Minibinder mutants against an Adlercreutzia 4Fe-4S dicluster domain-containing protein

The target was a 4Fe-4S dicluster domain-containing protein from Adlercreutzia.

Target sequence: MGKKGFHFNQSLCSGCHSCMMVCKENHHLPEGAFFRRVSSFVSENGSKPGVFHLSLACNHCMDPACVANCPVGAMYVDEEDGTVQHDDSACIGCQSCVKSCPYGAPQYRVDLNITQKCDGCYDLRAKGIEPDCVQACLMRALTFGDMEETGTNLGKVACAPESTTSPATYVDESAYAASSFRDWLM

Starting binder: GEEEEEKRRKKILKRAAIYGLINQNIQLYLYIKYKGGNLSKEDIEQIIKMIKTIIENLKKIKKYD

Co-folded model of the target and the binder:
Amino acid sequence: MGKKGFHFNQSLCSGCHSCMMVCKENHHLPEGAFFRRVSSFVSENGSKPGVFHLSLACNHCMDPACVANCPVGAMYVDEEDGTVQHDDSACIGCQSCVKSCPYGAPQYRVDLNITQKCDGCYDLRAKGIEPDCVQACLMRALTFGDMEETGTNLGKVACAPESTTSPATYVDESAYAASSFRDWLM
Amino acid sequence: GEEEEEKRRKKILKRAAIYGLINQNIQLYLYIKYKGGNLSKEDIEQIIKMIKTIIENLKKIKKYD
């Protein structure tokens, strides 16, 4: 019984955004909606300034607020791989999951009157295919796999929100994140 | 069908990789400008390594066609 999640290496990510675009296109997301987003930062302290990035989607939490706050059970934990899944047909569009997720991962689809989010590309993985975002990562900074052996740390990553949901994401933090940093705007 | 969906996913993967390459060049330009054009030898070596890695992974995506 494995727990699946993302591993992201900040020291490899170049900030190209391929991961968010492949996800958006394959999920037919409208303008302004993203399941996966890339944030960028610059460290201003020290003799060697550095740019680093964080790519996040749903973190498939082990104590998910979205499941706890869904009144109809549309959000649930998959029994085989522990990912957090959403049943579109059961969703009533109340947006409780949108309001409760510390990472902003669920997206309310006004065009569909329901919430959707990253599903870890469950159907692809059932066929032995890696998630779209993993395939698209030009620097191979993003993987998806078994979190029981690597652990998780996203709730304590400096450039990510703190949380108590036990997110199933591990981040190899950039050395630049150890100093003060600010948003890097393109 | 499943074959048509697979072809569509491969085309989307290729477009996302091209988008990423374009955006990466913009990020490199902004980094160089931020440094005032004062790139160290180490900076240049890291940029070269990044470009080589990108080329290797683009070759994998090209093979989907």

Nothing was tested at the bench, and all structures and binding outcomes were computed predictions.

The K49L+T53S+E56L mutant boosted predicted affinity over the starting design and became the baseline. In the binder's second helix, Lys49 and Glu56 had lacked stable contacts, whereas Leu49 lay against target Leu12, Ser14 and Met139, and Leu56 against target Leu138. Binder Ser53 kept the threonine's contact with target Met139 and added a hydrogen bond to Ser14, although binder Met50 lost touch with both. Replacing charges with leucines beside nonpolar side chains probably helped, but no single change could be credited.

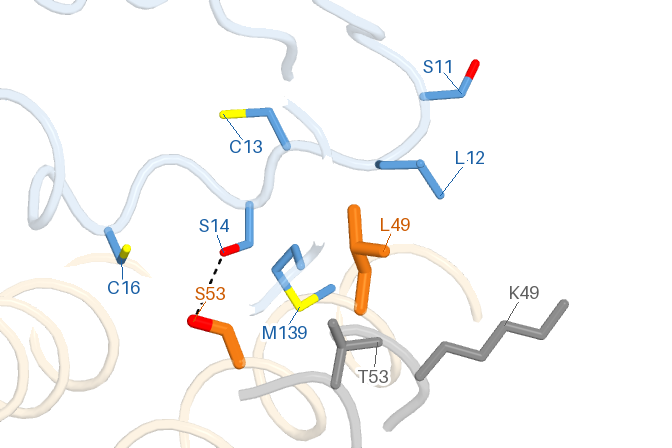
T53S and K49L near target Leu12, Ser14 and Met139, with the old binder laid onto the new pose (old side chains gray, new ones orange, target residues blue). These views use one predicted model apiece and draw its polar contacts as dashes; the description keeps to bonds found in a majority of the models.

For Q24E, the predicted result was near parity with the baseline, which was kept. Gln24, in the binder's first helix, had hydrogen-bonded to both the side chain and backbone of target Ser14. The similarly shaped glutamate kept the side-chain bond and found the backbone of target Cys16 instead, apparently an even trade.

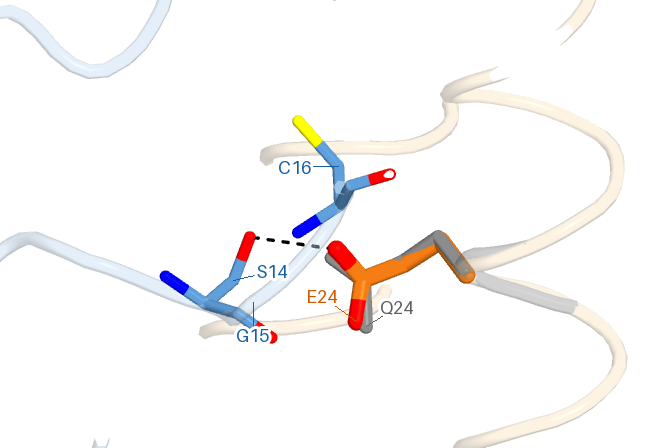
Q24E beside target Ser14, Gly15 and Cys16.

The binder bearing R9Y+L13A+Q46L was predicted to engage the target far less tightly than the baseline. Binder Arg9 had formed a salt bridge with target Asp132, binder Leu13 had rested on target Val22, Gln135 and Ala136, and binder Gln46 had hydrogen-bonded to the backbone of target Val51. The mutant could not be placed reliably, so its contacts were unknown. Giving up a charge, nonpolar bulk and a hydrogen-bonding group together may have been too costly.

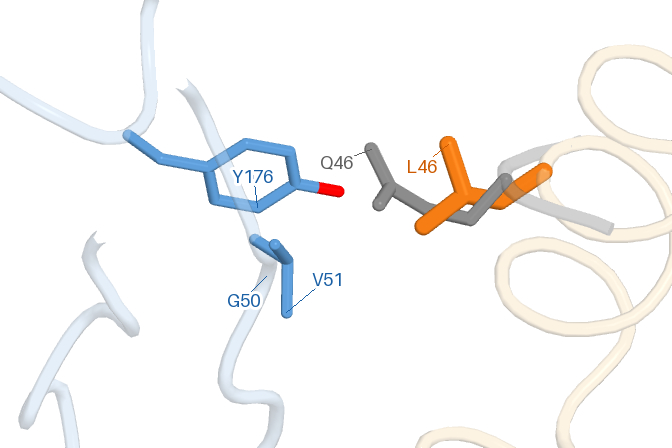
Q46L laid onto the earlier design's pose, near target Gly50, Val51 and Tyr176.

Benchmarked against the baseline, K35R+L49V ranked far lower for predicted binding. Binder Arg35 touched target Pro49 but lacked the lysine's hydrogen bond to its backbone. Binder Val49 lost the leucine's hold on target Leu12, Ser14 and Met139, plausibly because valine is a carbon shorter. The bond from binder Gln46 to target Val51 also disappeared. Either change could have driven the loss.

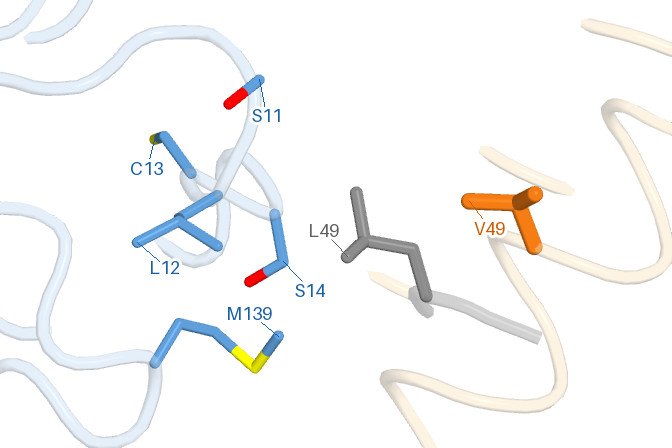
L49V beside target Leu12, Ser14 and Met139.

In the model, R9Q+R15E+S40E appeared to leave the binder no better or worse at binding. Binder Gln9 stayed against target Leu124 and exchanged the Asp132 salt bridge for a hydrogen bond to target Gln135. Binder Glu15 put a like charge beside target Glu25, formerly the arginine's partner, while loop position 40 stayed clear of the target. A new salt bridge between binder Glu5 and target Lys127 may have offset the losses.

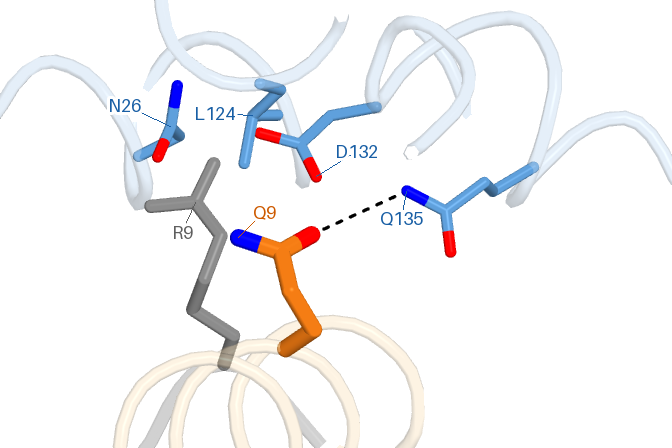
R9Q among target Asn26, Leu124, Asp132 and Gln135.

It seemed that A17S+L49F+K60R left predicted affinity about where it was, and the baseline stood. Binder Ser17, like the alanine, only grazed the target. Binder Phe49 added target Cys13 to the leucine's contacts, and binder Arg60 made new hydrogen bonds to the backbone of target Gln135 and Ala136. Meanwhile, the first helix shed contacts with target His17, Val22 and Glu25, perhaps cancelling those additions.

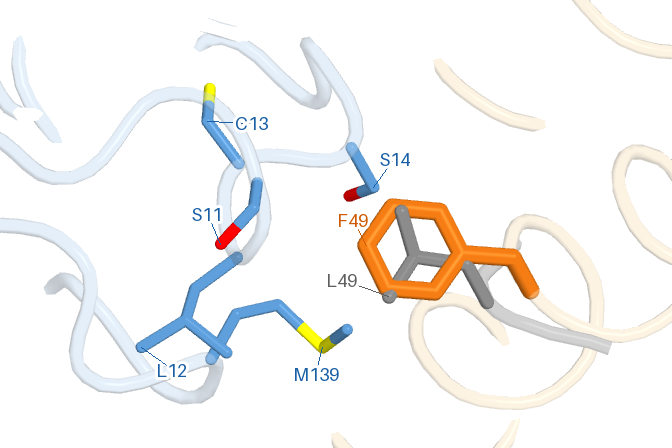
L49F beside target Leu12, Cys13, Ser14 and Met139.

The Y31K+D43P changes severely compromised predicted affinity. Binder Lys31 kept the tyrosine's contact with target Val51 and hydrogen-bonded to target His53, while binder position 43 remained peripheral. However, the whole binder shifted, and its Gln24 lost contact with target Cys16 and its bond to the Ser14 backbone. Proline, which lacks a backbone amide hydrogen, may have disturbed the second helix, or the missing aromatic ring may have mattered.

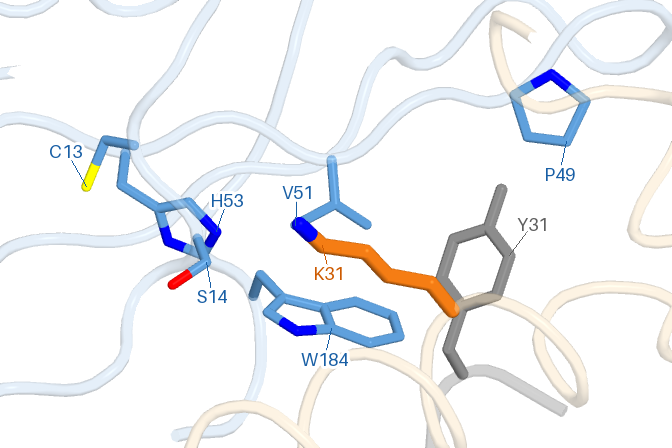
Y31K near target Pro49, Val51, His53 and Trp184.

For L49F alone, computed binding came out roughly level with the baseline, so leucine stayed. The ring again covered target Leu12, Ser14 and Met139 and extended to Cys13. This patch seemed to have room for a larger nonpolar side chain without rewarding the extra bulk.

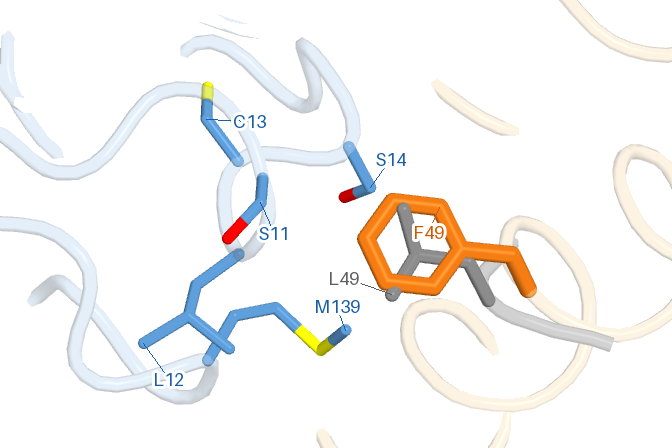
L49F with target Ser11 through Ser14 and Met139.

The binder carrying A16S+G20I+N57E was expected to hold the target far less tightly than the baseline. Binder Ala16 had sat against target Val22, with its backbone hydrogen-bonded to target Ser18. Binder Gly20 and Asn57 had both lightly brushed target Cys16 and Ser18. No trustworthy structure emerged for the mutant complex, but larger side chains at 16 and 20 could have crowded a spot where the first helix ran close to the target. The new charge at 57 may also have been unwelcome.

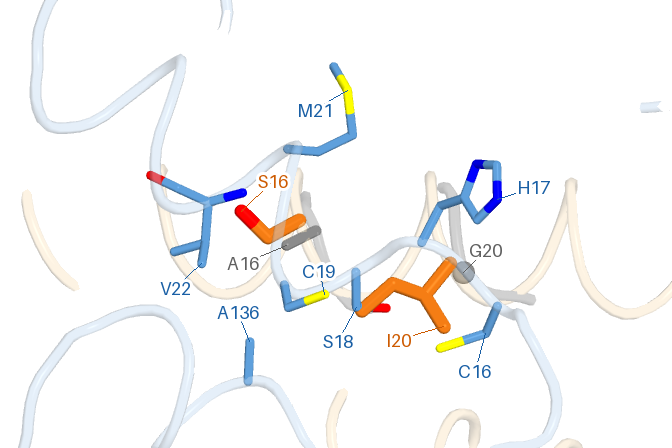
A16S and G20I laid onto the earlier design's pose, near target Cys16, Ser18, Met21 and Val22.

Compared with the baseline, K60R ranked higher for predicted binding and was carried forward. Binder Arg60 retained the lysine's contact with target Leu138 and added a hydrogen bond to the backbone of target Gln135. Arginine's long reach and guanidinium donors suit a backbone carbonyl, which likely explained the gain. In the earlier triple mutant, the accompanying changes had apparently masked this benefit.

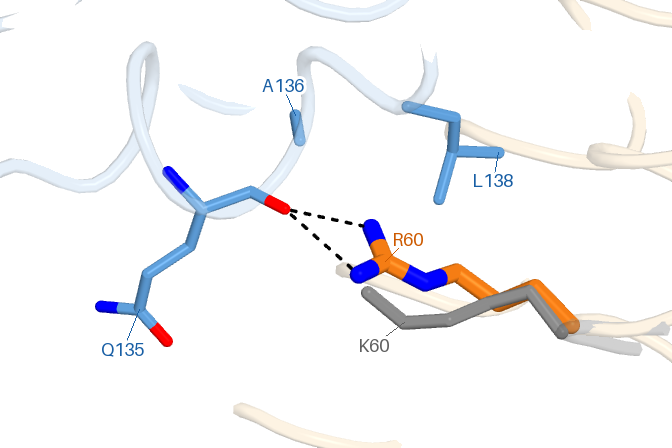
K60R beside target Gln135, Ala136 and Leu138.

As modelled, Y19F+Y31H+L49M appeared to leave binding much like that of the new baseline, and it was not adopted. Binder Phe19 stayed on target Met21 and also touched His17, while binder His31 preserved the contact with target Val51. Binder Met49 kept target Ser14 but leaned on Leu12 in place of Met139. Retaining rings at 19 and 31 and a long nonpolar chain at 49 seemed sufficient.

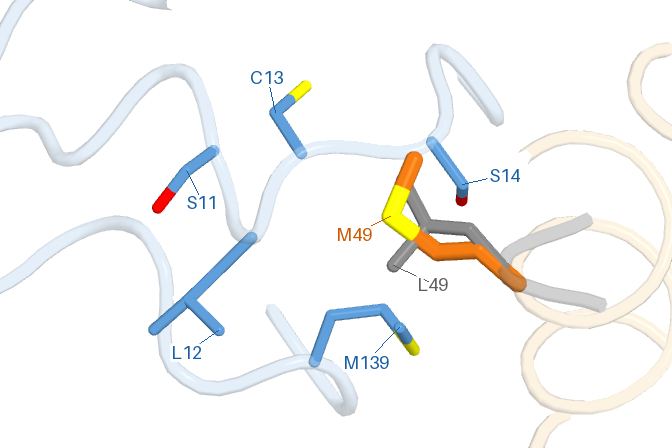
L49M near target Leu12, Ser14 and Met139.

A16L+K52N+N57Y seemed to leave predicted affinity far lower. In the baseline, binder Ala16 fitted against target Ser18 and Val22, binder Lys52 lay along target Met139, and binder Asn57 made only glancing contact. The mutant's placement was too uncertain to read contacts from. This second large loss involving a bigger residue at 16 suggested limited space there, although the shorter Asn52 or bulky Tyr57 could also have been responsible.

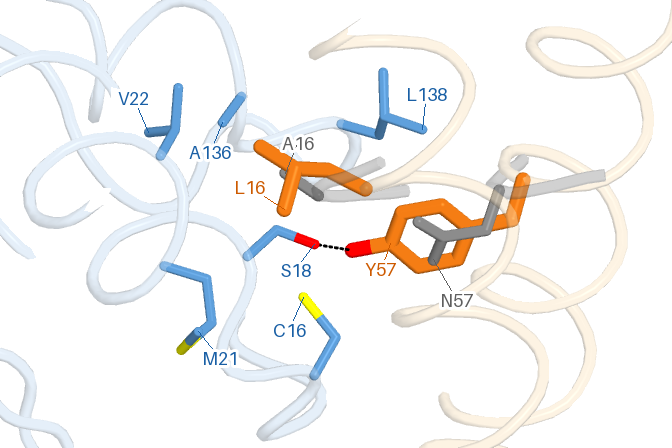
N57Y and A16L near target Cys16, Ser18, Val22 and Leu138.

The I12L change largely spared predicted affinity, and isoleucine was retained. Either residue on the binder nestled against target Val22, Glu25 and Asn26. The two have the same size and nonpolar character, and this site appeared indifferent to where the chain branched.

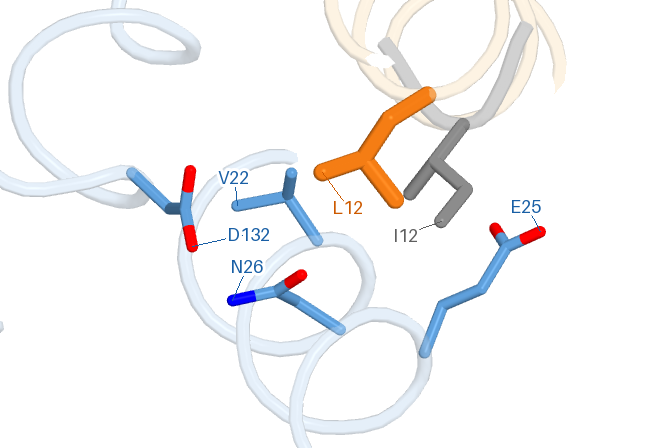
I12L among target Val22, Glu25, Asn26 and Asp132.

For Q46M+N57H, the predicted result was a gain in binding, and both changes entered the baseline. Binder Met46 gave up the glutamine's hydrogen bond to the backbone of target Val51 and settled against Val51 and Tyr176, a fitting place for a flexible nonpolar chain. Where the asparagine had hardly made contact, binder His57 pressed against target Cys16 and Leu138 and hydrogen-bonded to Ser18. Its compact polar ring may have suited that mixed surface, but neither change was tried alone.

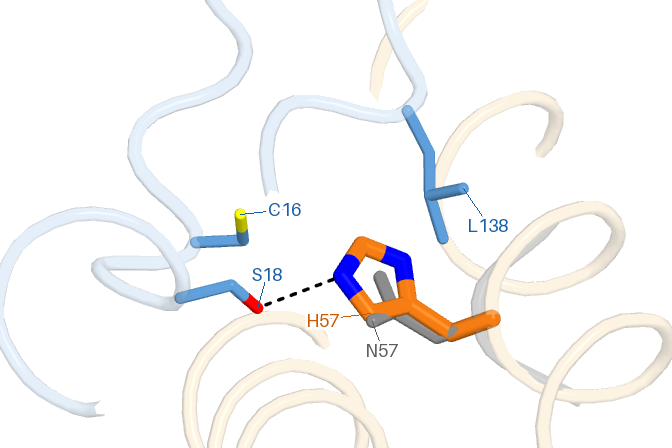
N57H beside target Cys16, Ser18 and Leu138.

The binder bearing I12L+L30K+M50W was predicted to engage the target about as tightly as the baseline, and was set aside. Binder Lys30 hydrogen-bonded to the backbone of target Met186, where leucine had merely skimmed Trp184. Binder Trp50 reached target Ser14 and Val51, where methionine had no lasting partner. Possibly balancing these gains, binder Leu12 lost target Val22, binder Met46 lost target Tyr176, and binder Gln27 left target Gly15 for Ser14 and His53.

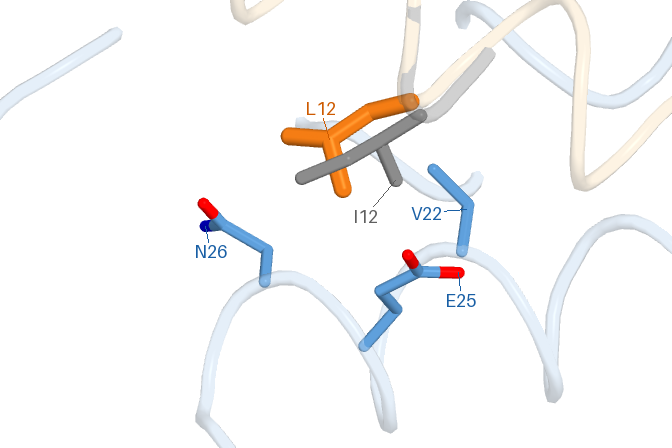
I12L beside target Val22, Glu25 and Asn26.

The best design overall was K49L+T53S+E56L+K60R+Q46M+N57H, with every change in the second helix. It ranked far above the starting design for predicted binding, and its interface was modelled with confidence.

Final binder: GEEEEEKRRKKILKRAAIYGLINQNIQLYLYIKYKGGNLSKEDIEMIILMIKSIILHLKRIKKYD

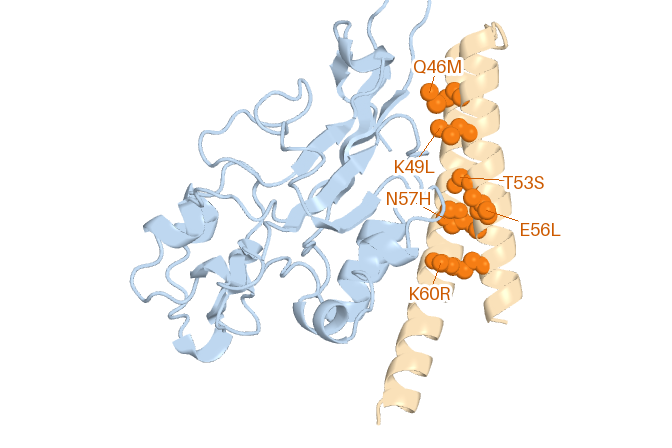
The final complex, with the target pale blue, the binder pale orange and side chains that differ from the start as orange spheres.

On the binder's second helix, the predictions favored nonpolar side chains with enough reach: Met46 against target Val51 and Tyr176, Leu56 against target Leu138, and leucine, phenylalanine or methionine at 49 near target Ser14. They also favored hydrogen bonds from binder Ser53, His57 and Arg60 to target Ser14, Ser18 and the Gln135 backbone, respectively. Only the benefit of Arg60 was isolated.

On the first helix, the favored designs kept aliphatic residues at 12 and 13, small ones at 16 and 20, rings at 19, 31 and 34, and polar groups at 23, 24 and 27 facing target Ser14 through Cys16. The salt bridges from binder Arg9 and Arg15 appeared replaceable. The predictions argued against enlarging binder positions 16 or 20, shortening 13 or 49, and pairing Lys31 with Pro43, although each warning came from mutants with several changes.